The target, a DUF190 domain-containing protein from Fusobacteriota, poses a problem of mixed chemistry. Its largely helical site carries many acidic side chains, with lysines and hydrophobic residues among them. A binder must cover the nonpolar surface while leaving charged groups either solvated or paired.

Target sequence: MELKGDYKELRVLFDGSLEEIILDTLKDSDVIKYAIIPKLKVSWQKGIKHLNTHVWPGEDEVLLVIVEKKRCYELVENFSKLKESLDYNITFDISVRALEYINI

Starting antibody Fv: VH: QVQLVQSGAEVKKPGASVKVSCKASGYTFTSYDINWVRQATGQGLEWMGWMNPNYGFTGYAQKFQGRVTMTRNTSISTAYMELSSLRSEDTAVYYCARFNRRRIGGLLYFDVVWGQGTTVTVSS VL: QSVLTQPPSVSAAPGQKVTISCSGSSSYFRYYAFYWYQQLPGTAPKLLIYSNNQRSSGIPDRFSGSKSGTSATLGITGLQTGDEADYYCGTADFSRTYREVFGGGTKLTVL

Predicted starting complex, target first:
């Protein structure tokens, strides 16, 4: 079975307080197709802060994007820069999955 | 030791282009982004854009979009910034810099290495 | 658009203390770590402070930094004539595509 192009699923698990900046990054990267899984209840290691929430453990979200391989790695670079620019430790986990089949 | 060495001063006429080089040494060139920053005489620092030497990804400040091109030659560990359609207000010192942010054990580290600067003068 | 605002100049006598403010225009600056540069005449900027309050290697204890909300402050005690320089705050900004943002600079005069 041969895949239609080399596409990846980018997943970003992030603190909900970052949603606006995450979506702005997608908009500026001309990403038009994405999904957000909102309001995950999570428990992480000690010391992670949830900005703009009063709930501990806080609520995280998952961004899902399906894009061509090269563009996926460009997004990973951009999100990594964002992660490394944040003032303190916060939920921001980036992963990429290979896809066996796509119809997009 | 980490070092960025830039090409020499340039004098250009309006409408011309300039290409400034930035040779890196003392580290793995492809592992760190190169940023370009300029400074007109008596003025502040102005960020122009970034370039990832491994993949060649770039991001440009909107002010320079369409006039600036940032490239590299990995075999000689050299980054380039080319600015076209020069105007007198482009007269400045142009710096390359390696901005390095790393999160290690919850601590955010930032270190930076600056090139020595390249003076570009645009005059009739 | 996102800006960092600094006073254009500050002055104090040798041995005294000075502070330099850096005010962010956007609530997004609360997310970012601030850094400070010293720039002596005719030289490239030199990193003094990163991560709001961490001194770069070789920077003496009389330089300090702090962050409150969207604003940062550089403190210099025991002023010396060699401290006369331009000082810039800066940070990454993601309110649009990634970029570096610098304050307009503060000229420190030691009288």
């Amino acid at each position: 079975m041969e895949l239609k192009g080399d596409y990846k699923e980018l997943r970003v698990l992030f603190d909900g307080s970052l949603e606006e900046i995450i979506l702005d990054t997608l908009k500026d990267s001309d990403v038009i197709k994405y999904a957000i899984i909102p309001k995950l209840k999570v428990s992480w290691q000690k010391g992670i802060k949830h900005l703009n929430t009063h709930v501990w453990p806080g609520e995280d979200e998952v961004l899902l994007v399906i894009v061509e391989k090269k563009r996926c790695y460009e997004l990973v670079e951009n999100f990594s820069k964002l992660k490394e620019s944040l003032d303190y430790n916060i939920t921001f986990d980036i992963s990429v999955r290979a896809l066996e089949y796509i119809n997009i | 030791q980490v070092q960025l060495v830039q090409s020499g001063a340039e004098v250009k006429k309006p409408g011309a282009s300039v290409k400034v080089s930035c040779k890196a040494s003392g580290y793995t060139f492809t592992s760190y982004d190169i940023n370009w920053v300029r400074q007109a005489t008596g003025q502040g620092l102005e960020w122009m854009g970034w370039m990832n030497p491994n993949y060649g990804f770039t991001g440009y400040a909107q002010k320079f979009q369409g006039r600036v091109t940032m490239t590299r030659n990995t075999s000689i560990s050299t980054a380039y910034m080319e600015l076209s359609s020069l105007r007198s207000e482009d007269t400045a010192v142009y710096y390359c810099a390696r901005f390095n942010r790393r999160r290690i054990g919850g601590l955010l580290y930032f270190d930076v290495v600056w090139g020595q600067g390249t003076t570009v003068t645009v005059s009739s | 658009q996102s800006v960092l605002t600094q006073p254009p100049s500050v002055s104090a006598a040798p041995g005294q203390k000075v502070t330099i403010s850096c005010s962010g225009s956007s609530s997004y600056f609360r997310y970012y770590a601030f850094y400070w540069y010293q720039q002596l005449p005719g030289t490239a900027p030199k990193l003094l402070i990163y991560s709001n309050n961490q001194r770069s290697s070789g920077i003496p204890d009389r330089f300090s930094g702090s962050k409150s909300g969207t604003s940062a402050t550089l403190g210099i005690t025991g002023l010396q004539t060699g401290d006369e320089a331009d000082y810039y705050c800066g940070t990454a900004d993601f309110s649009r595509t990634y970029r570096e943002v610098f304050g307009g600079g503060t000229k420190l005069t030691v009288l």

All structures and binding changes described here are computational predictions rather than observations. Antibody residues are marked heavy or light, and unmarked residues belong to the target. Numbering is sequential along each chain. Each design is made from, and compared with, the best so far, called the baseline.

## Design 1: light 28

Light Tyr28→Lys is computed to be neutral. The tyrosine, in CDR-L1, hydrogen-bonds to Glu20 and Asp24 and rests against Glu20 and Ile21. Lysine replaces all this with a salt bridge to Asp24, while neighboring contacts shift. The charge pairing may roughly repay what is lost, and the baseline stays.

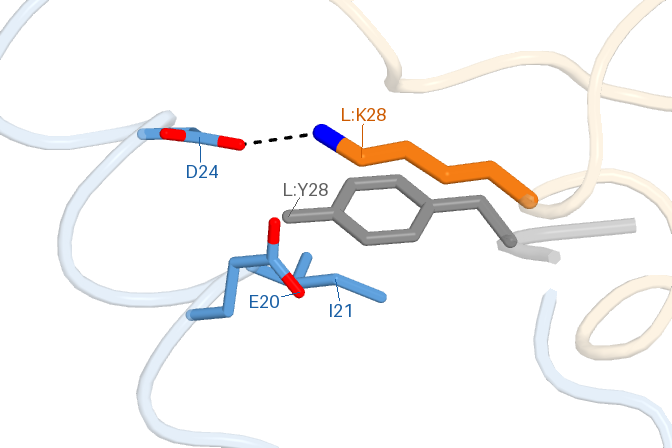
Light Tyr28→Lys beside Glu20, Ile21 and Asp24, with the old side chain gray, the new one orange and target residues blue. Each close-up shows one of several predicted models, with close polar atoms joined by dashes; the discussion ignores those that don't recur across predictions.

## Design 2: heavy 33 and 101

The pair heavy Asp33→Met/heavy Arg101→Gln is computed to be strongly unfavorable. In the baseline, the aspartate forms a salt bridge with Lys81, despite lying near the like-charged Glu77, and the arginine lies against Glu84 and Ser85. The mutant cannot be placed reliably on the target. Losing either interaction could matter, but the two mutations cannot be judged separately.

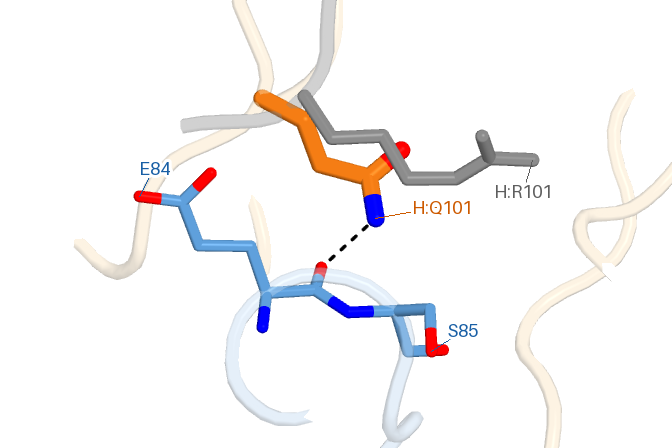
Heavy Arg101→Gln with Glu84 and Ser85.

## Design 3: light 32

Light Tyr32→Ile is computed to be favorable and enters the baseline. Tyrosine contacts Ile21, whereas isoleucine sits against Ser85, and the adjacent light Ala33 gains a backbone-to-backbone hydrogen bond with Ser85. The smaller, branched side chain plausibly lets the two main chains approach closely enough to pair.

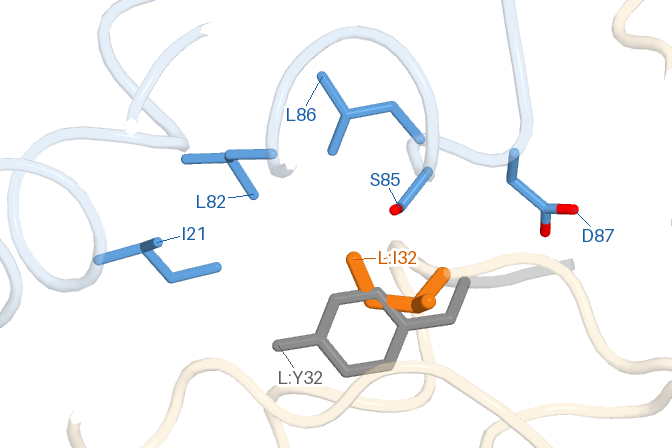
Light Tyr32→Ile among Ile21, Leu82, Ser85, Leu86 and Asp87.

## Design 4: light 28

With light Tyr28→Ala, computed binding is essentially unchanged. Alanine only grazes Ile21, giving up the ring's packing and its hydrogen bond to Asp24. Elsewhere, heavy Asn52 gains a hydrogen bond to Glu77, and light Thr97 loses its backbone bond to Asp28. The ring appears dispensable, although the baseline keeps it.

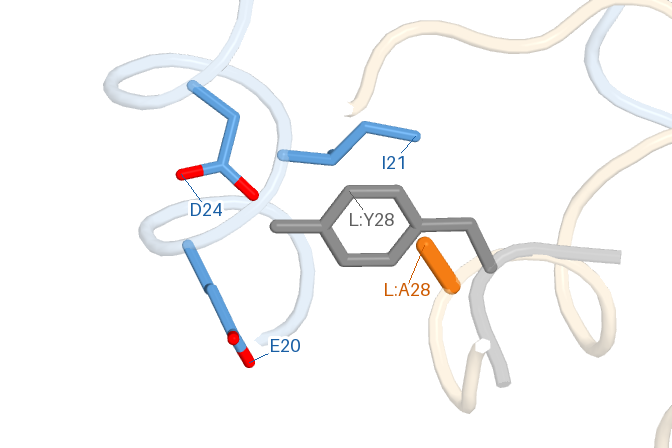
Light Tyr28→Ala near Glu20, Ile21 and Asp24.

## Design 5: light 94

Light Phe94→Glu is computed to be highly unfavorable. This CDR-L3 phenylalanine nestles among Ile21, Lys81, Leu82 and Ser85, bridging two helical segments. No trustworthy arrangement of the mutant complex emerges. A likely reason is that glutamate removes the aromatic packing and would have to shed water to enter a largely nonpolar patch.

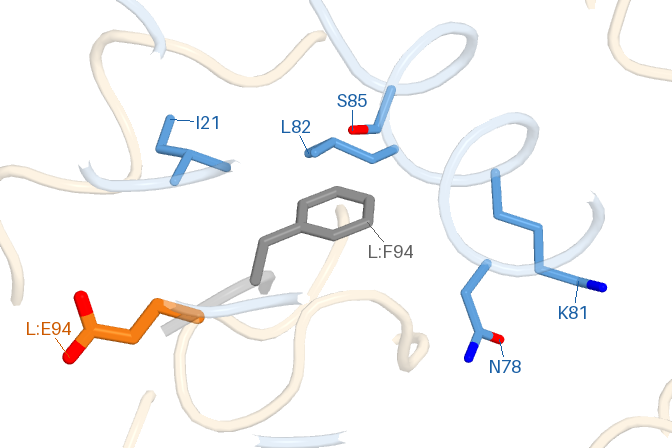
Light Phe94→Glu with Ile21, Asn78, Lys81, Leu82 and Ser85.

## Design 6: light 28 and 96

Together, light Tyr28→Lys/light Arg96→Gly are computed to be favorable, and both are carried forward. Lysine retains the packing against Glu20 and Ile21 and turns the hydrogen bond with Asp24 into a salt bridge. Glycine, like the arginine before it, only brushes the target, but neighboring light Thr97 gains a hydrogen bond to Asp28 and packing against Asp28 and Asn78.

Glycine's flexibility may help the loop settle. However, it is not tested alone, and the lysine's neutral result comes from an earlier baseline, so the credit belongs to the pair.

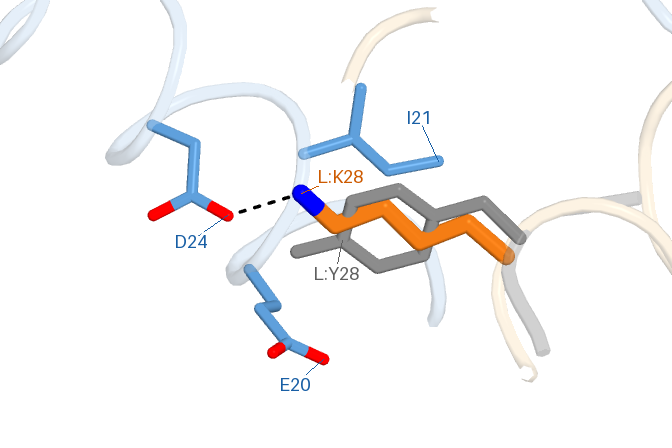
Light Tyr28→Lys facing Glu20, Ile21 and Asp24.

## Design 7: heavy 57

Heavy Phe57→Ile makes no appreciable computed difference and is not kept. The CDR-H2 ring touches Tyr73, Glu74 and Glu77, and isoleucine loses only the Glu74 contact. A smaller hydrophobic group seems to cover this surface adequately.

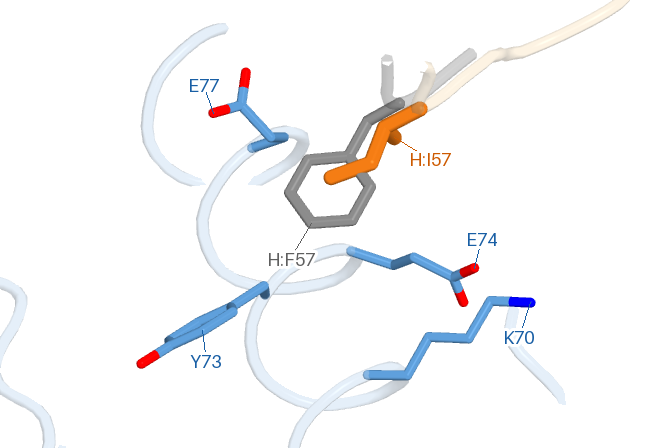
Heavy Phe57→Ile alongside Lys70, Tyr73, Glu74 and Glu77.

## Design 8: light 94 and 97

The combination light Phe94→Val/light Thr97→His is computed to be unfavorable. Valine still reaches Ile21 and Leu82 but no longer Lys81 or Ser85. Histidine keeps the backbone bond to Asp28 and trades the side-chain bond there for one to Ser29. Reduced packing by valine is a plausible cause, though histidine may share the responsibility.

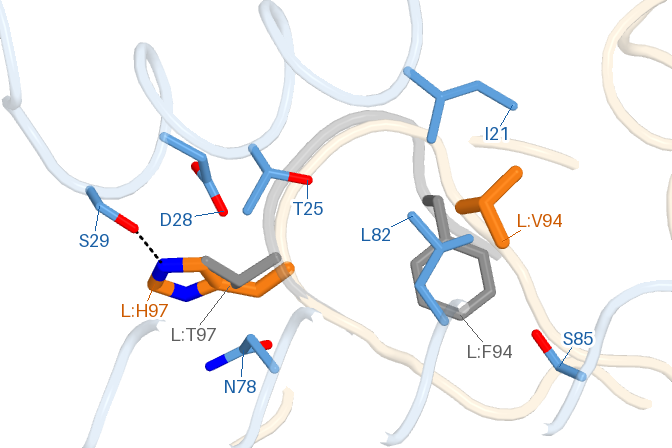
Light Phe94→Val/light Thr97→His with Ile21, Asp28, Ser29, Asn78, Leu82 and Ser85.

## Design 9: light 95

For light Ser95→Asp, the computed effect is unfavorable. Serine makes only glancing contact with Asp24, while aspartate forms a salt bridge with Lys27. Nearby contacts rearrange, and light Thr97 loses its hydrogen bonds to Asp28 while gaining one to Asn78. The new ion pair may not repay that disturbance, or the cost of bringing a carboxylate toward an acidic helix.

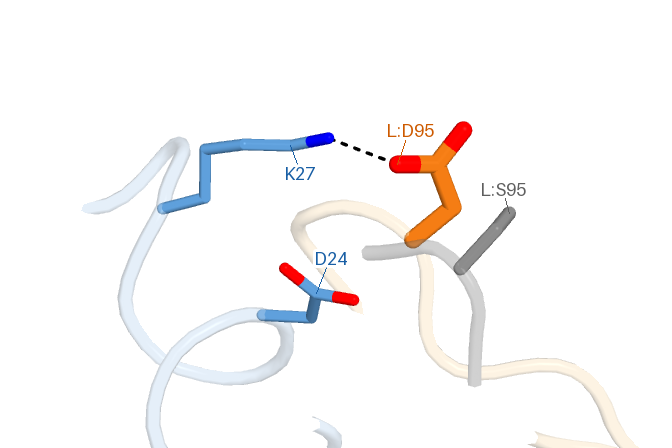
Light Ser95→Asp near Asp24 and Lys27.

## Design 10: light 98

Light Tyr98→Val is computed to be unfavorable. Tyrosine lies against Lys81 and hydrogen-bonds to Asn78 through its own backbone. Valine touches both but lacks that bond. In addition, light Phe94 loses contact with Lys81, and light Thr97 shifts its hydrogen bonding from Asp28 to Asn78. The ring may therefore help position the surrounding loop.

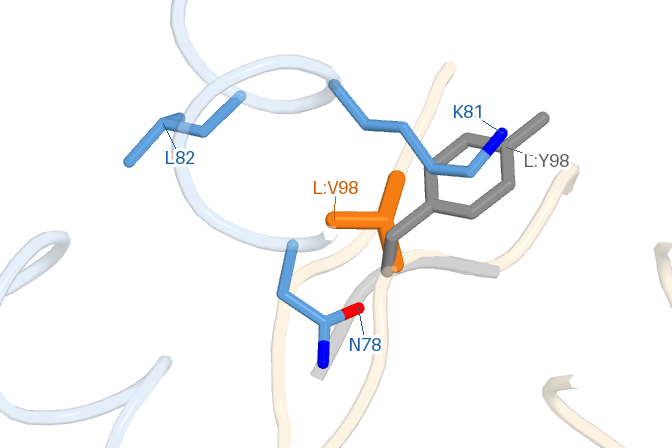
Light Tyr98→Val beside Asn78, Lys81 and Leu82.

## Design 11: heavy 108

The mutation heavy Leu108→Ser is computed to be favorable, giving a new baseline. Leucine, in CDR-H3, merely skims Glu84, Ser85 and Leu86. Serine hydrogen-bonds to the Glu84 backbone and fits against Ser85. Heavy Arg103 also gains packing and moves a hydrogen bond from the backbone of Leu86 to that of Ile90. A small hydroxyl group probably suits this exposed main chain better than a loosely fitting hydrocarbon.

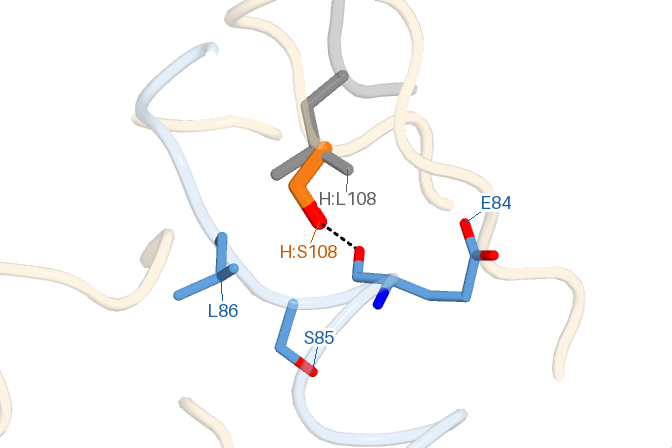
Heavy Leu108→Ser with Glu84, Ser85 and Leu86.

## Design 12: light 94

Light Phe94→Trp is computed to be unfavorable. Tryptophan keeps the contacts with Ile21, Lys81 and Leu82, adds Asn78 and hydrogen-bonds to Ser85, so its own contacts do not explain the result. The larger ring may displace CDR-H3, since heavy Ser108 loses its packing against Ser85 and heavy Arg103 switches from Ile90 back to Leu86.

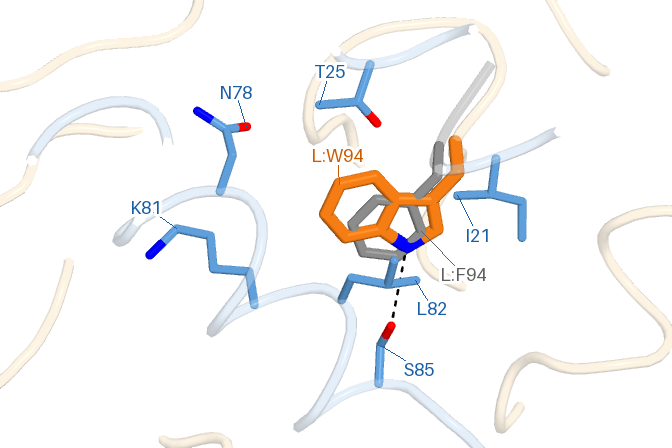
Light Phe94→Trp among Ile21, Thr25, Asn78, Lys81, Leu82 and Ser85.

## Design 13: light 97

The computed effect of light Thr97→Ile is neutral, so threonine stays. Isoleucine preserves the backbone hydrogen bond and packing with Asp28, but loses the side-chain bond and the Asn78 contact. Both residues branch at the beta carbon, suggesting that shape matters more here than the hydroxyl.

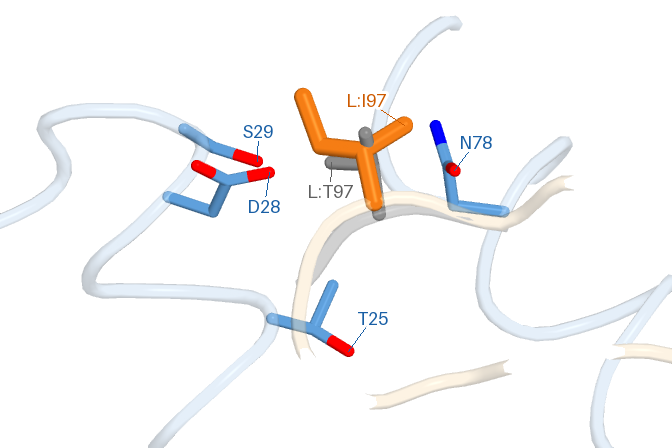
Light Thr97→Ile near Thr25, Asp28, Ser29 and Asn78.

## Design 14: light 32

Light Ile32→Trp is computed to be strongly unfavorable. Isoleucine rests on Ser85 alone, whereas tryptophan also reaches Ile21, Leu82 and Leu86. Across the interface, however, heavy Phe57 loses contact with Glu77 and heavy Arg103 loses its bond to Ile90. These changes do not readily explain so large a penalty. Since tyrosine also fares worse than isoleucine, bulky rings here may interfere with how the antibody seats.

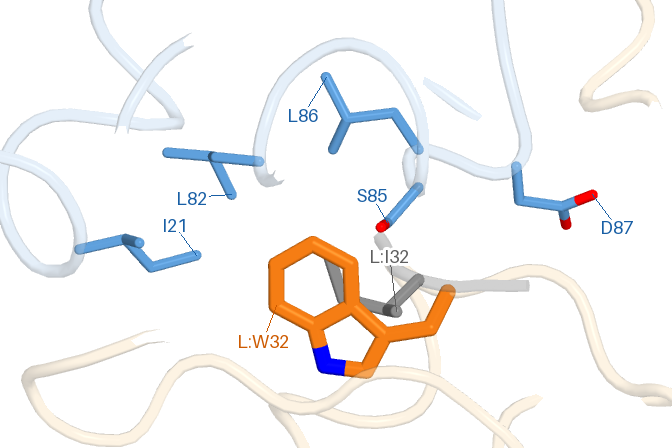
Light Ile32→Trp with Ile21, Leu82, Ser85, Leu86 and Asp87.

## Design 15: heavy 103

With heavy Arg103→Phe, the change is computed to be unfavorable. Arginine runs along Lys83, Glu84 and Leu86, hydrogen-bonds to the backbones of Tyr88 and Ile90, and bonds to Glu84 through its own backbone. Phenylalanine contacts Glu84, Leu86, Tyr88 and Asn89 but makes none of those bonds. This target loop appears to favor hydrogen-bond donors over packing alone.

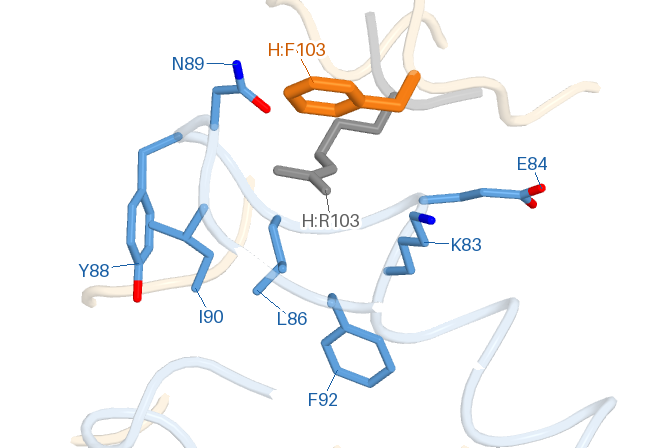
Heavy Arg103→Phe beside Lys83, Glu84, Leu86, Tyr88, Asn89 and Ile90.

## Design 16: light 97

Light Thr97→Gly is computed to be unfavorable. Threonine's hydrogen bonds to Asp28 and packing against Asp28 and Asn78 give way to faint contacts with Asp24 and Asp28. Light Tyr98 also loses its backbone bond to Asn78. Given that isoleucine is tolerated, a side chain here probably serves to fill space and restrain the loop.

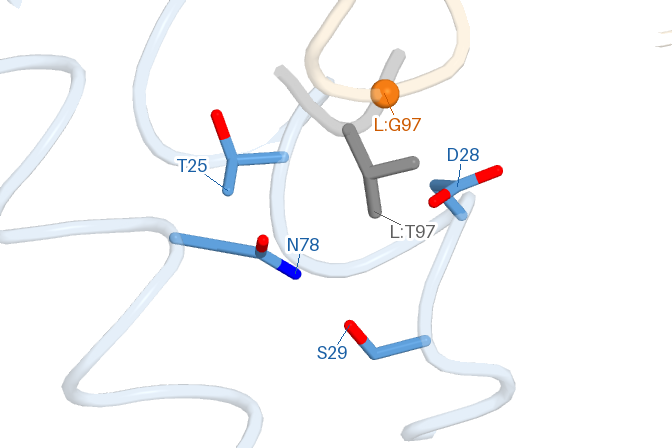
Light Thr97→Gly with Thr25, Asp28, Ser29 and Asn78.

## What the predictions favor

Design 11 is the best overall, and its predicted binding is far more favorable than that of the start. It carries light Tyr28→Lys/light Tyr32→Ile/light Arg96→Gly/heavy Leu108→Ser.

Final sequence: VH: QVQLVQSGAEVKKPGASVKVSCKASGYTFTSYDINWVRQATGQGLEWMGWMNPNYGFTGYAQKFQGRVTMTRNTSISTAYMELSSLRSEDTAVYYCARFNRRRIGGLSYFDVVWGQGTTVTVSS VL: QSVLTQPPSVSAAPGQKVTISCSGSSSKFRYIAFYWYQQLPGTAPKLLIYSNNQRSSGIPDRFSGSKSGTSATLGITGLQTGDEADYYCGTADFSGTYREVFGGGTKLTVL

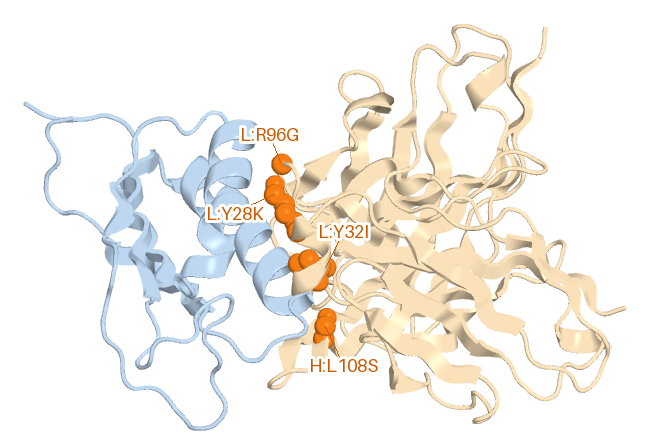
The final complex, with the target pale blue, the antibody pale orange and side chains that differ from the start as orange spheres.

The predictions favor a closely fitted hydrophobic center surrounded by hydrogen bonds, many involving main chain. At that center, phenylalanine is the best residue tried at light 94, as is the compact isoleucine at light 32. CDR-L3 does best with tyrosine at light 98 and a branched side chain at light 97, and glycine at light 96 helps when paired with lysine at light 28.

Along the target's backbone from Glu84 to Ile90, the preference is for hydrogen-bond donors: a long arginine at heavy 103 and a small serine at heavy 108. Heavy Asp33 and heavy Arg101 are best retained, although they are tested only together. Light 28 and heavy 57 are more forgiving.

The changes to avoid are acidic residues at light 94 or 95, tryptophan at light 32 or 94, and glycine at light 97. On this surface, an added contact or salt bridge can accompany weaker predicted binding, so each mutation is best judged together with its effects on the rest of the interface.